The target is a four helix bundle protein from Salinivibrio.

Target sequence: MRFKKLKVWQSACRLSCDIYKTMRTCNDYGFKDQITRSGLSIPSNIAEGEERESVKDQLRFLNIAKSSTAELITQIYIGIEIGYIEKTAGLSWINDAETIAASIGRLSKTKQTRINEDPADYMHPDN

Starting nanobody, numbered sequentially along the chain: QVQLQESGGGLVQAGGSLRLSCAASGNTFSKSLMGWYRQAPGKEREFVAAITTLGFTIYADSVKGRFTISRDNAKNTVYLQMNSLKPEDTAVYYCASINNGYWGQGTQVTVSS

In silico complex, binder last:
């Protein structure tokens, strides 16, 4: 399965795991549920997109993953401000999510370029 | 490797201002979570401010409204503008690449009454 070799997928998995581990002690179950769900959605949608046959479907799932990074960044920022997330840990997660979003964008641009130039070409390996 | 070089420290009277600079060498500055920490004599190093790659900033409560962190990715430089300085701000200020674990050597800031 090709998605396991994507650095962006590996990074998104690590981020999701870190959030689950840290939020284990959070007693606000509504906040915990939403932030862990947003974190998990990122690597899940990257992986599902890579298993799609059409490049247009692949791009759709990458867009969902990217939207989930924005949702996650928002939730981390709020978590810092209300004291649920320690500032240094939360900033590290925001920085990681920003990097993941940029990598998703590069992967999407590579796939869109393939559609425009030659649909028979393979996806460009990067990220 | 990233090398971090602070400048701009010094002696200033209470109510004054200083601007710290941190020049980073290396190719990864634009992806770095950058920050400032400080350590007063006999105290543990404490967080002051941080800025993400896209410009989100977080400050310690003790410096909010007085300090501003910024970055210039073209110059690989992070700044800390320190206004309305108090004697309690006296410390060695360290620049950090927080996500990579690199630290500068520190610059002394002394605020006199």

All structures here are models, and computation, not experiment, decides whether a mutation strengthens binding, weakens it or leaves it alone.

## Trial 1: position 56

The first mutation is F to Y at position 56, in the nanobody's CDR2, where the phenyl ring lies against the target's I73 and I94. It is predicted to impair binding, and the variant cannot be placed reliably on the target. Tyrosine adds only a hydroxyl, which may be costly to bury beside two isoleucines. The starting design remains the running best.

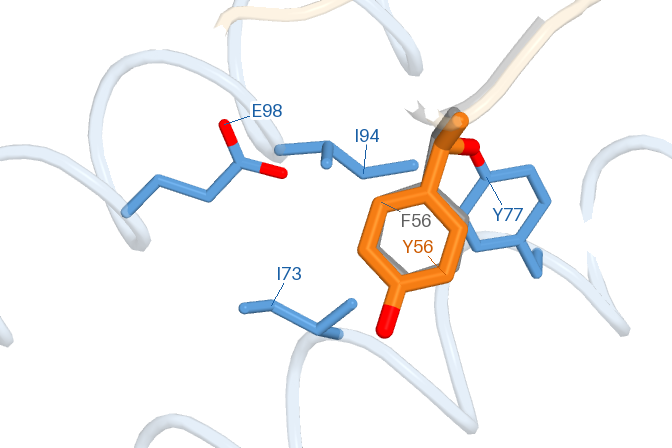
F to Y at position 56 near the target's I73, Y77, I94 and E98, with the old side chain gray, the new one orange and target residues blue, as in all close-ups. Only one of the repeated predictions is pictured each time, with dashes for its possible hydrogen bonds; the discussion ignores those that don't recur across predictions.

## Trial 2: position 58

Next comes I to A at position 58, a CDR2 residue touching the target's Y77, I80, K87 and L91. The mutation is predicted to improve binding greatly and enters the running best.

Alanine retains only K87 and L91, while the nanobody's framework F47 gains a contact with the target's T88. Isoleucine probably crowds this spot, and a methyl group lets the surrounding surfaces settle together. A residue with many neighbors can still be too big for its place.

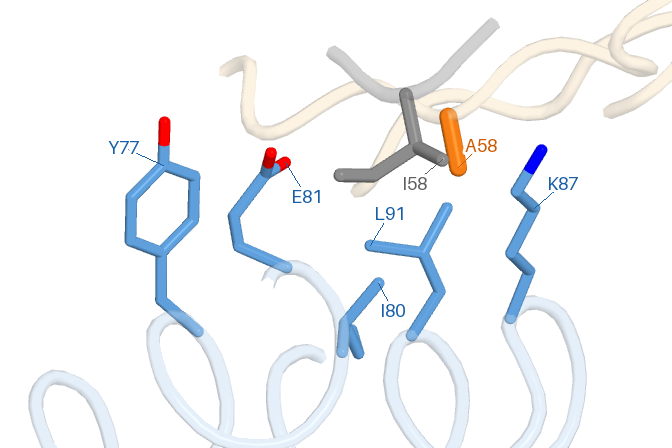
I to A at position 58, with the target's Y77, I80, E81, K87 and L91.

## Trial 3: positions 33 and 99

This trial pairs L to N at position 33 with N to S at position 99. In CDR1, L33 rests against the target's L91, S92 and N95; in CDR3, N99 only grazes N95.

Together they are predicted to impair binding severely, with no dependable model of the complex, and neither is kept. A polar amide may be a poor substitute for leucine beside the target's L91, though the two effects cannot be separated.

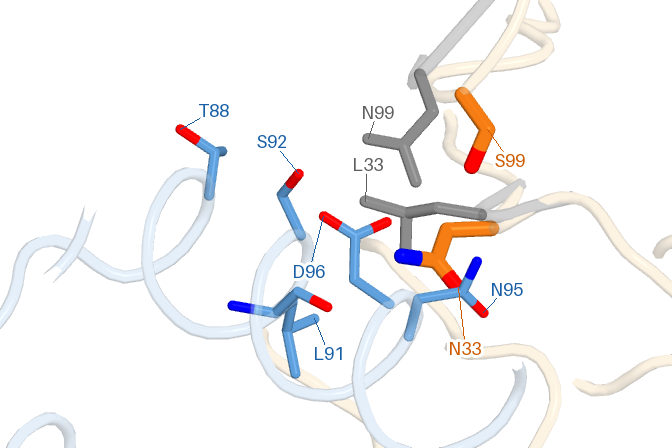
L to N at position 33 and N to S at position 99, overlaid on the earlier pose near the target's L91, S92 and N95.

## Trial 4: position 57

The mutation is T to L at position 57, where the CDR2 threonine has only a glancing contact with the target's L91. Predicted binding is essentially unchanged, so threonine stays. Leucine brushes L91 just as lightly, suggesting that extra hydrophobic bulk here finds little to cover.

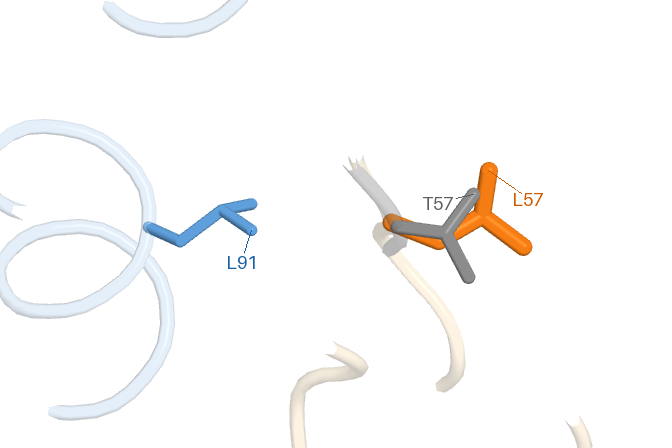
T to L at position 57, beside the target's L91.

## Trial 5: positions 33 and 58

Here L to Y at position 33 accompanies A to V at position 58. The leucine meets the target's L91, S92 and N95, and the alanine meets K87 and L91.

The pair is predicted to impair binding heavily and is dropped. No trustworthy pose emerges. Both mutations add volume around the target's L91, so crowding is plausible, but either could be responsible.

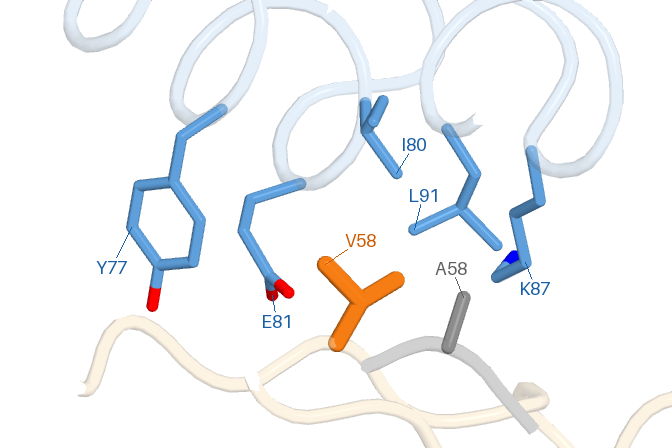
A to V at position 58, with the target's Y77, I80, E81, K87 and L91.

## Trial 6: positions 33 and 56

Two hydrophobic swaps come together: L to I at position 33, against the target's L91, S92 and N95, and F to L at position 56, against I73 and I94.

They are predicted to impair binding sharply, leaving the pose uncertain and the running best as it was. Isoleucine branches closer to the backbone than leucine, and leucine lacks phenylalanine's flat ring. Shape therefore seems to matter at one or both sites.

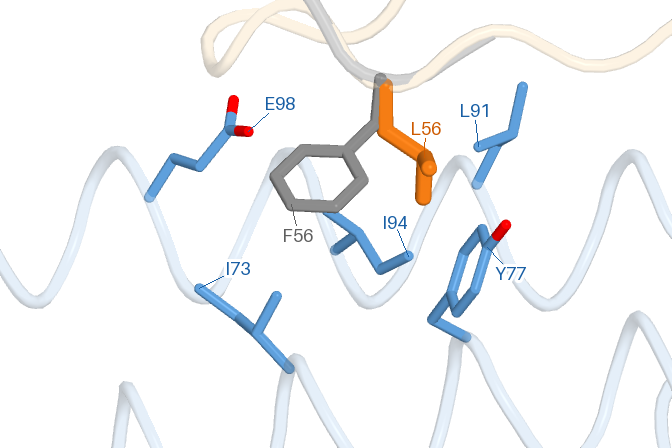
F to L at position 56, overlaid on the earlier pose near the target's I73, Y77, L91 and I94.

## Trial 7: position 31

This trial makes K to P at position 31 in CDR1. The lysine's backbone hydrogen-bonds to the target's N95, while its positive charge sits near the target's R106.

The mutation is predicted to impair binding, so lysine stays. Proline makes no lasting contact with the target. It removes the potential charge repulsion, but its ring restricts the backbone, which may explain why the hydrogen bond disappears too.

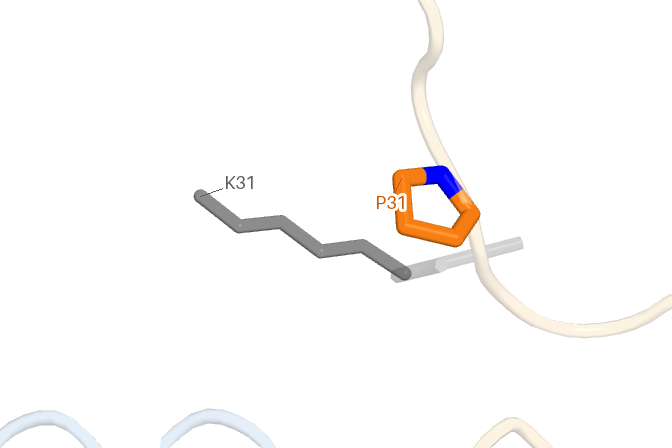
K to P at position 31, with the old binder laid onto the new pose and no target residue close enough to draw.

## Trial 8: positions 52 and 99

The mutations are T to F at position 52 and N to Y at position 99. In the running best, CDR2's T52 nestles among the target's L91, I94 and N95 and hydrogen-bonds to E98. The nanobody's N99 just brushes N95.

This combination is predicted to impair binding greatly, gives no reliable complex and is discarded. Phenylalanine cannot supply threonine's hydroxyl and probably overfills its space, although the tyrosine may also contribute.

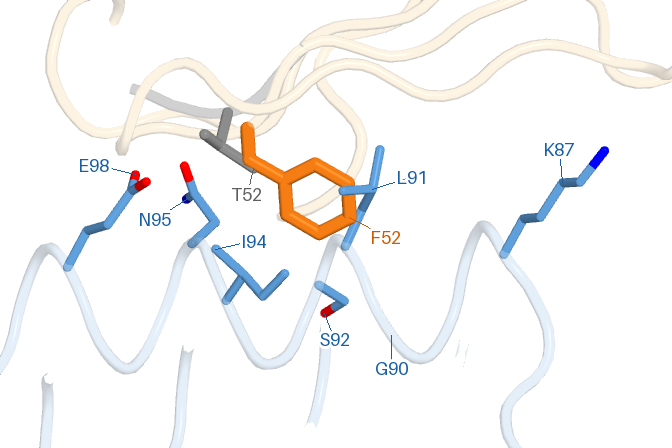
T to F at position 52, overlaid on the earlier pose near the target's L91, I94, N95 and E98.

## Trial 9: position 56

Now F to M at position 56 replaces the ring that contacts the target's I73 and I94. Methionine is predicted to impair binding and is not adopted.

It keeps I94 and reaches Y77, but loses I73. A flexible chain probably covers this patch less well than a broad ring. Along with the tyrosine result, this suggests a preference for a side chain that is both aromatic and nonpolar.

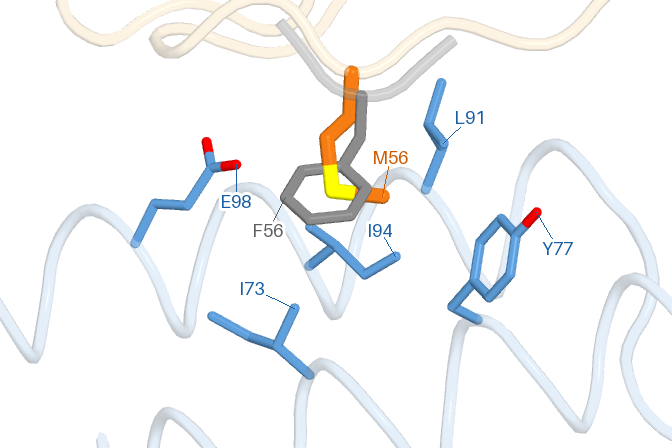
F to M at position 56, among the target's I73, Y77, L91 and I94.

## Trial 10: position 59

The mutation is Y to W at position 59, a CDR2 residue whose backbone hydrogen-bonds to the target's K87. The larger ring is predicted to impair binding, and the running best keeps tyrosine. Tryptophan makes the same backbone bond, so the contacts do not explain the loss.

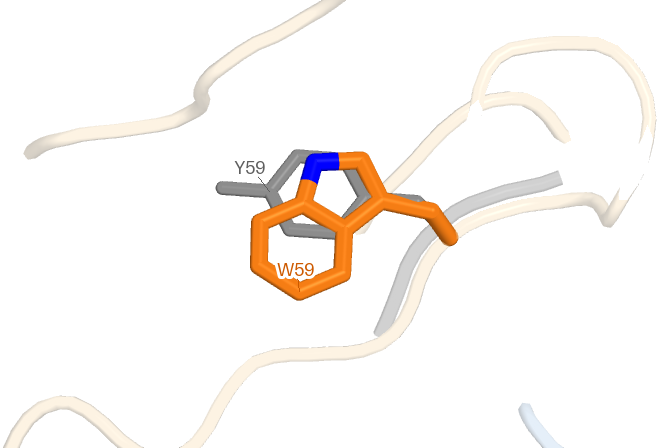
Y to W at position 59, with no target residue close enough to draw.

## Trial 11: position 52

With T to D at position 52, an acid replaces the threonine that touches the target's L91, I94 and N95 and hydrogen-bonds to E98. It is predicted to impair binding severely, and no convincing pose is found. Threonine stays.

Aspartate would put a negative charge next to E98, with no hydroxyl to donate a hydrogen bond. It also lacks threonine's methyl group, which likely suits the hydrophobic neighbors.

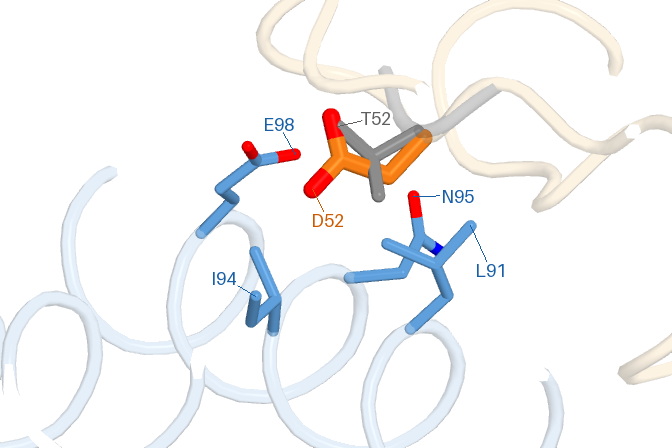
T to D at position 52, overlaid on the earlier pose near the target's L91, I94, N95 and E98.

## Trial 12: positions 28 and 54

This trial combines T to I at position 28 with L to G at position 54. T28, in CDR1, has no persistent target contact. L54, in CDR2, leans on the target's E98 and hydrogen-bonds to it through the backbone.

The pair is predicted to improve binding, and both mutations join the running best. I28 also stays clear of the target, while G54 keeps only the backbone bond. Glycine may ease the loop's turn or uncover E98's charge, but the gain cannot be assigned to either mutation alone.

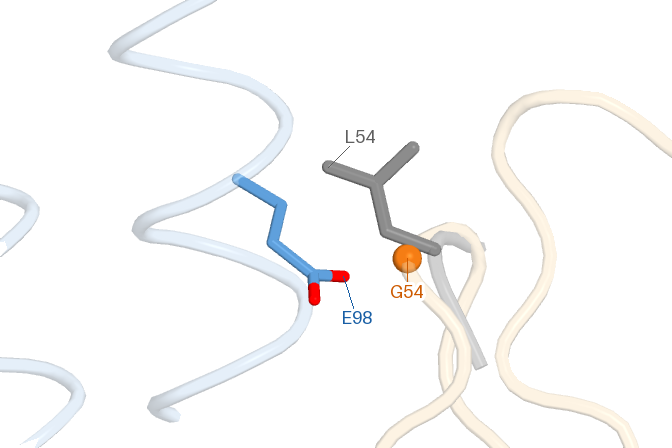
L to G at position 54, beside the target's E98.

## Trial 13: positions 54 and 58

Next are G to L at position 54, whose backbone bonds to the target's E98, and A to V at position 58, which touches K87 and L91. They are predicted to impair binding greatly, so glycine and alanine remain.

L54 regains its side-chain contact with E98, and V58 adds the target's I80. However, the nanobody's L33 loses the target's S92, and T52 loses L91. The added bulk may prop the surfaces apart, consistent with the earlier benefit of shrinking position 58, though valine is not tested alone.

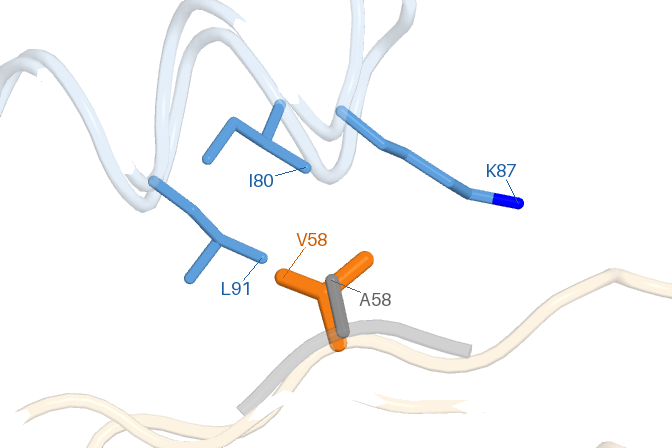
A to V at position 58, with the target's I80, K87 and L91.

## Trial 14: positions 59 and 100

Here Y to A at position 59 comes with N to R at position 100. Y59 makes a backbone hydrogen bond to the target's K87, and CDR3's N100 has no stable target contact.

The two are predicted to improve binding and are carried forward. A59 preserves the backbone bond, and R100 makes no steady contact. Elsewhere, the nanobody's K31 gains the target's T99, and T53 gains a hydrogen bond to N95. A small adjustment in how the loops sit could be responsible, but which mutation drives it is unclear.

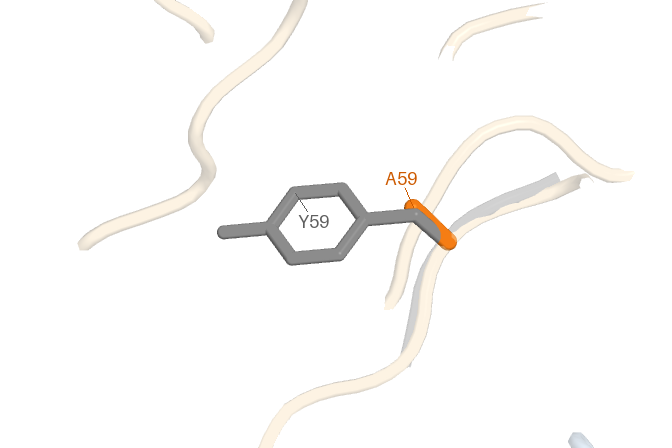
Y to A at position 59, with no target residue close enough to draw.

## Trial 15: position 99

The mutation is N to T at position 99 of the nanobody, which now skims the target's S92 and N95. It is predicted to leave binding about the same and is not kept.

Threonine grazes only N95. The nanobody's K31 loses the target's T99, and framework K64 loses a salt bridge with the target's E81. These contacts may be peripheral enough to come and go at little cost.

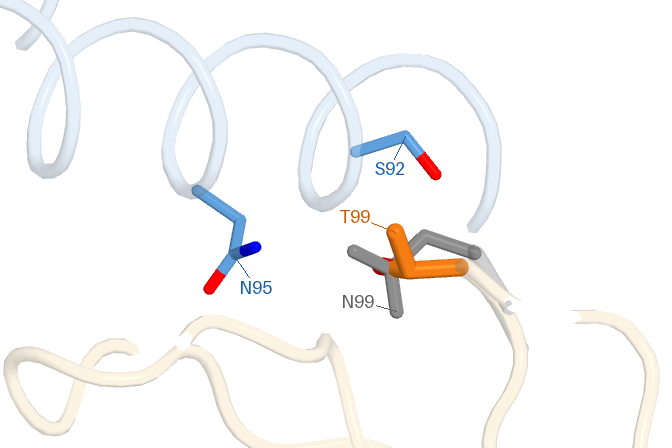
N to T at position 99, near the target's S92 and N95.

## Trial 16: positions 52 and 57

Two charges are introduced: T to K at position 52 and T to D at position 57. T52 contacts the target's L91, I94 and N95 and bonds to E98, whereas T57 hardly reaches L91.

The variant is predicted to impair binding heavily, has no credible pose and is set aside. Lysine could in principle pair with E98, but is probably too long for threonine's niche. The aspartate's share is unknown.

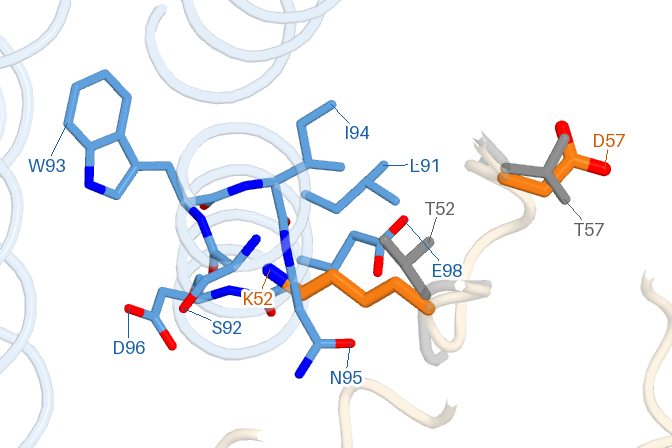
T to K at position 52 and T to D at position 57, overlaid on the earlier pose near the target's L91, I94, N95 and E98.

## Trial 17: positions 52 and 53

This trial makes T to S at position 52 and T to A at position 53. T52 sits against the target's L91, I94 and N95 and bonds to E98; its CDR2 neighbor T53 hydrogen-bonds to N95 through both backbone and side chain.

The pair is predicted to impair binding greatly, so both threonines stay. The nanobody shifts, leaving S52 faintly touching the target's T74 and A53 without a steady partner. Its K31, F47 and A59 lose the target's T99, T88 and K87, respectively. The two threonines together appear to anchor the loop.

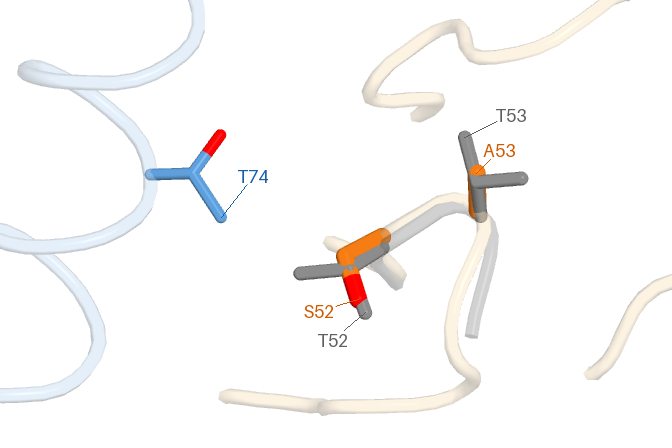
T to S at position 52 and T to A at position 53, with the old binder laid onto the new pose and the target's T74 shown.

## Trial 18: positions 58 and 59

The mutations are A to G at position 58, which touches the target's K87 and L91, and A to V at position 59, whose backbone bonds to K87. They are predicted to impair binding, and both alanines are retained.

G58 only just reaches L91. V59 keeps the backbone bond, but the nanobody's K64 loses its salt bridge with the target's E81. Position 58 may need its methyl group, though valine could share the blame.

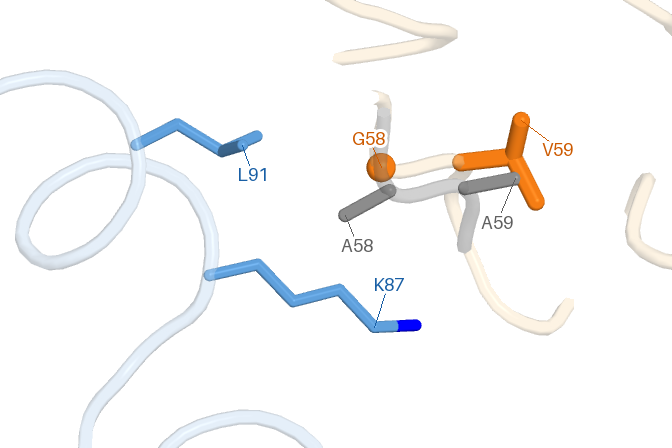
A to G at position 58 and A to V at position 59, near the target's K87 and L91.

## The final design

The best design overall is the one from trial 14. It carries T to I at position 28, L to G at position 54, I to A at position 58, Y to A at position 59 and N to R at position 100. Its modelled interface is confident, and it is predicted to improve binding greatly over the start.

Final sequence: QVQLQESGGGLVQAGGSLRLSCAASGNIFSKSLMGWYRQAPGKEREFVAAITTGGFTAAADSVKGRFTISRDNAKNTVYLQMNSLKPEDTAVYYCASINRGYWGQGTQVTVSS

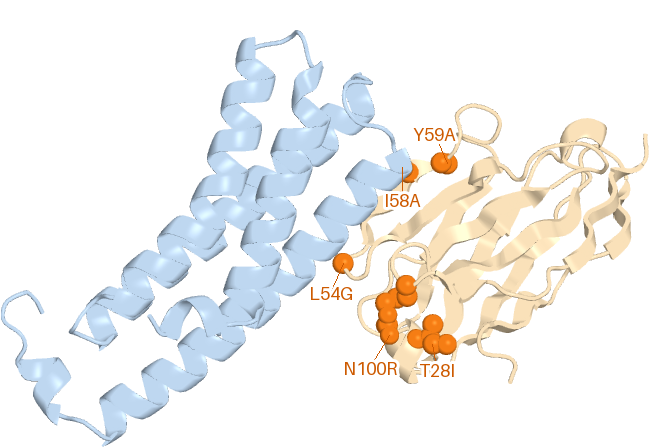
The final complex, with the target pale blue, the binder pale orange and side chains that differ from the start as orange spheres.

## What this target wants from a binder

The predictions favor a close fit against the target's helices, carried mainly by CDR2. They favor phenylalanine at binder position 56, over the target's I73, Y77 and I94, and alanine at 58, against K87 and L91. Position 52 suits threonine, which is compact, meets L91 and I94, and bonds to E98. With less direct evidence, they favor leucine at 33 beside L91, and threonine at 53 bonding to N95.

Backbone hydrogen bonds link binder positions 31, 54 and 59 to the target's N95, E98 and K87, respectively. Glycine at 54 and alanine at 59 suffice, though each arrives with a second mutation. From the framework, F47 contacts the target's K87 and T88, while D61 and K64 form salt bridges with K87 and E81.

The predictions argue against extra bulk at 58, aspartate at 52, tyrosine or methionine at 56, proline at 31 and tryptophan at 59. The single mutations tried at 57 and 99 make little difference. Overall, they favor small side chains where the surfaces come closest, with the hydrogen bonds and the ring at 56 preserved.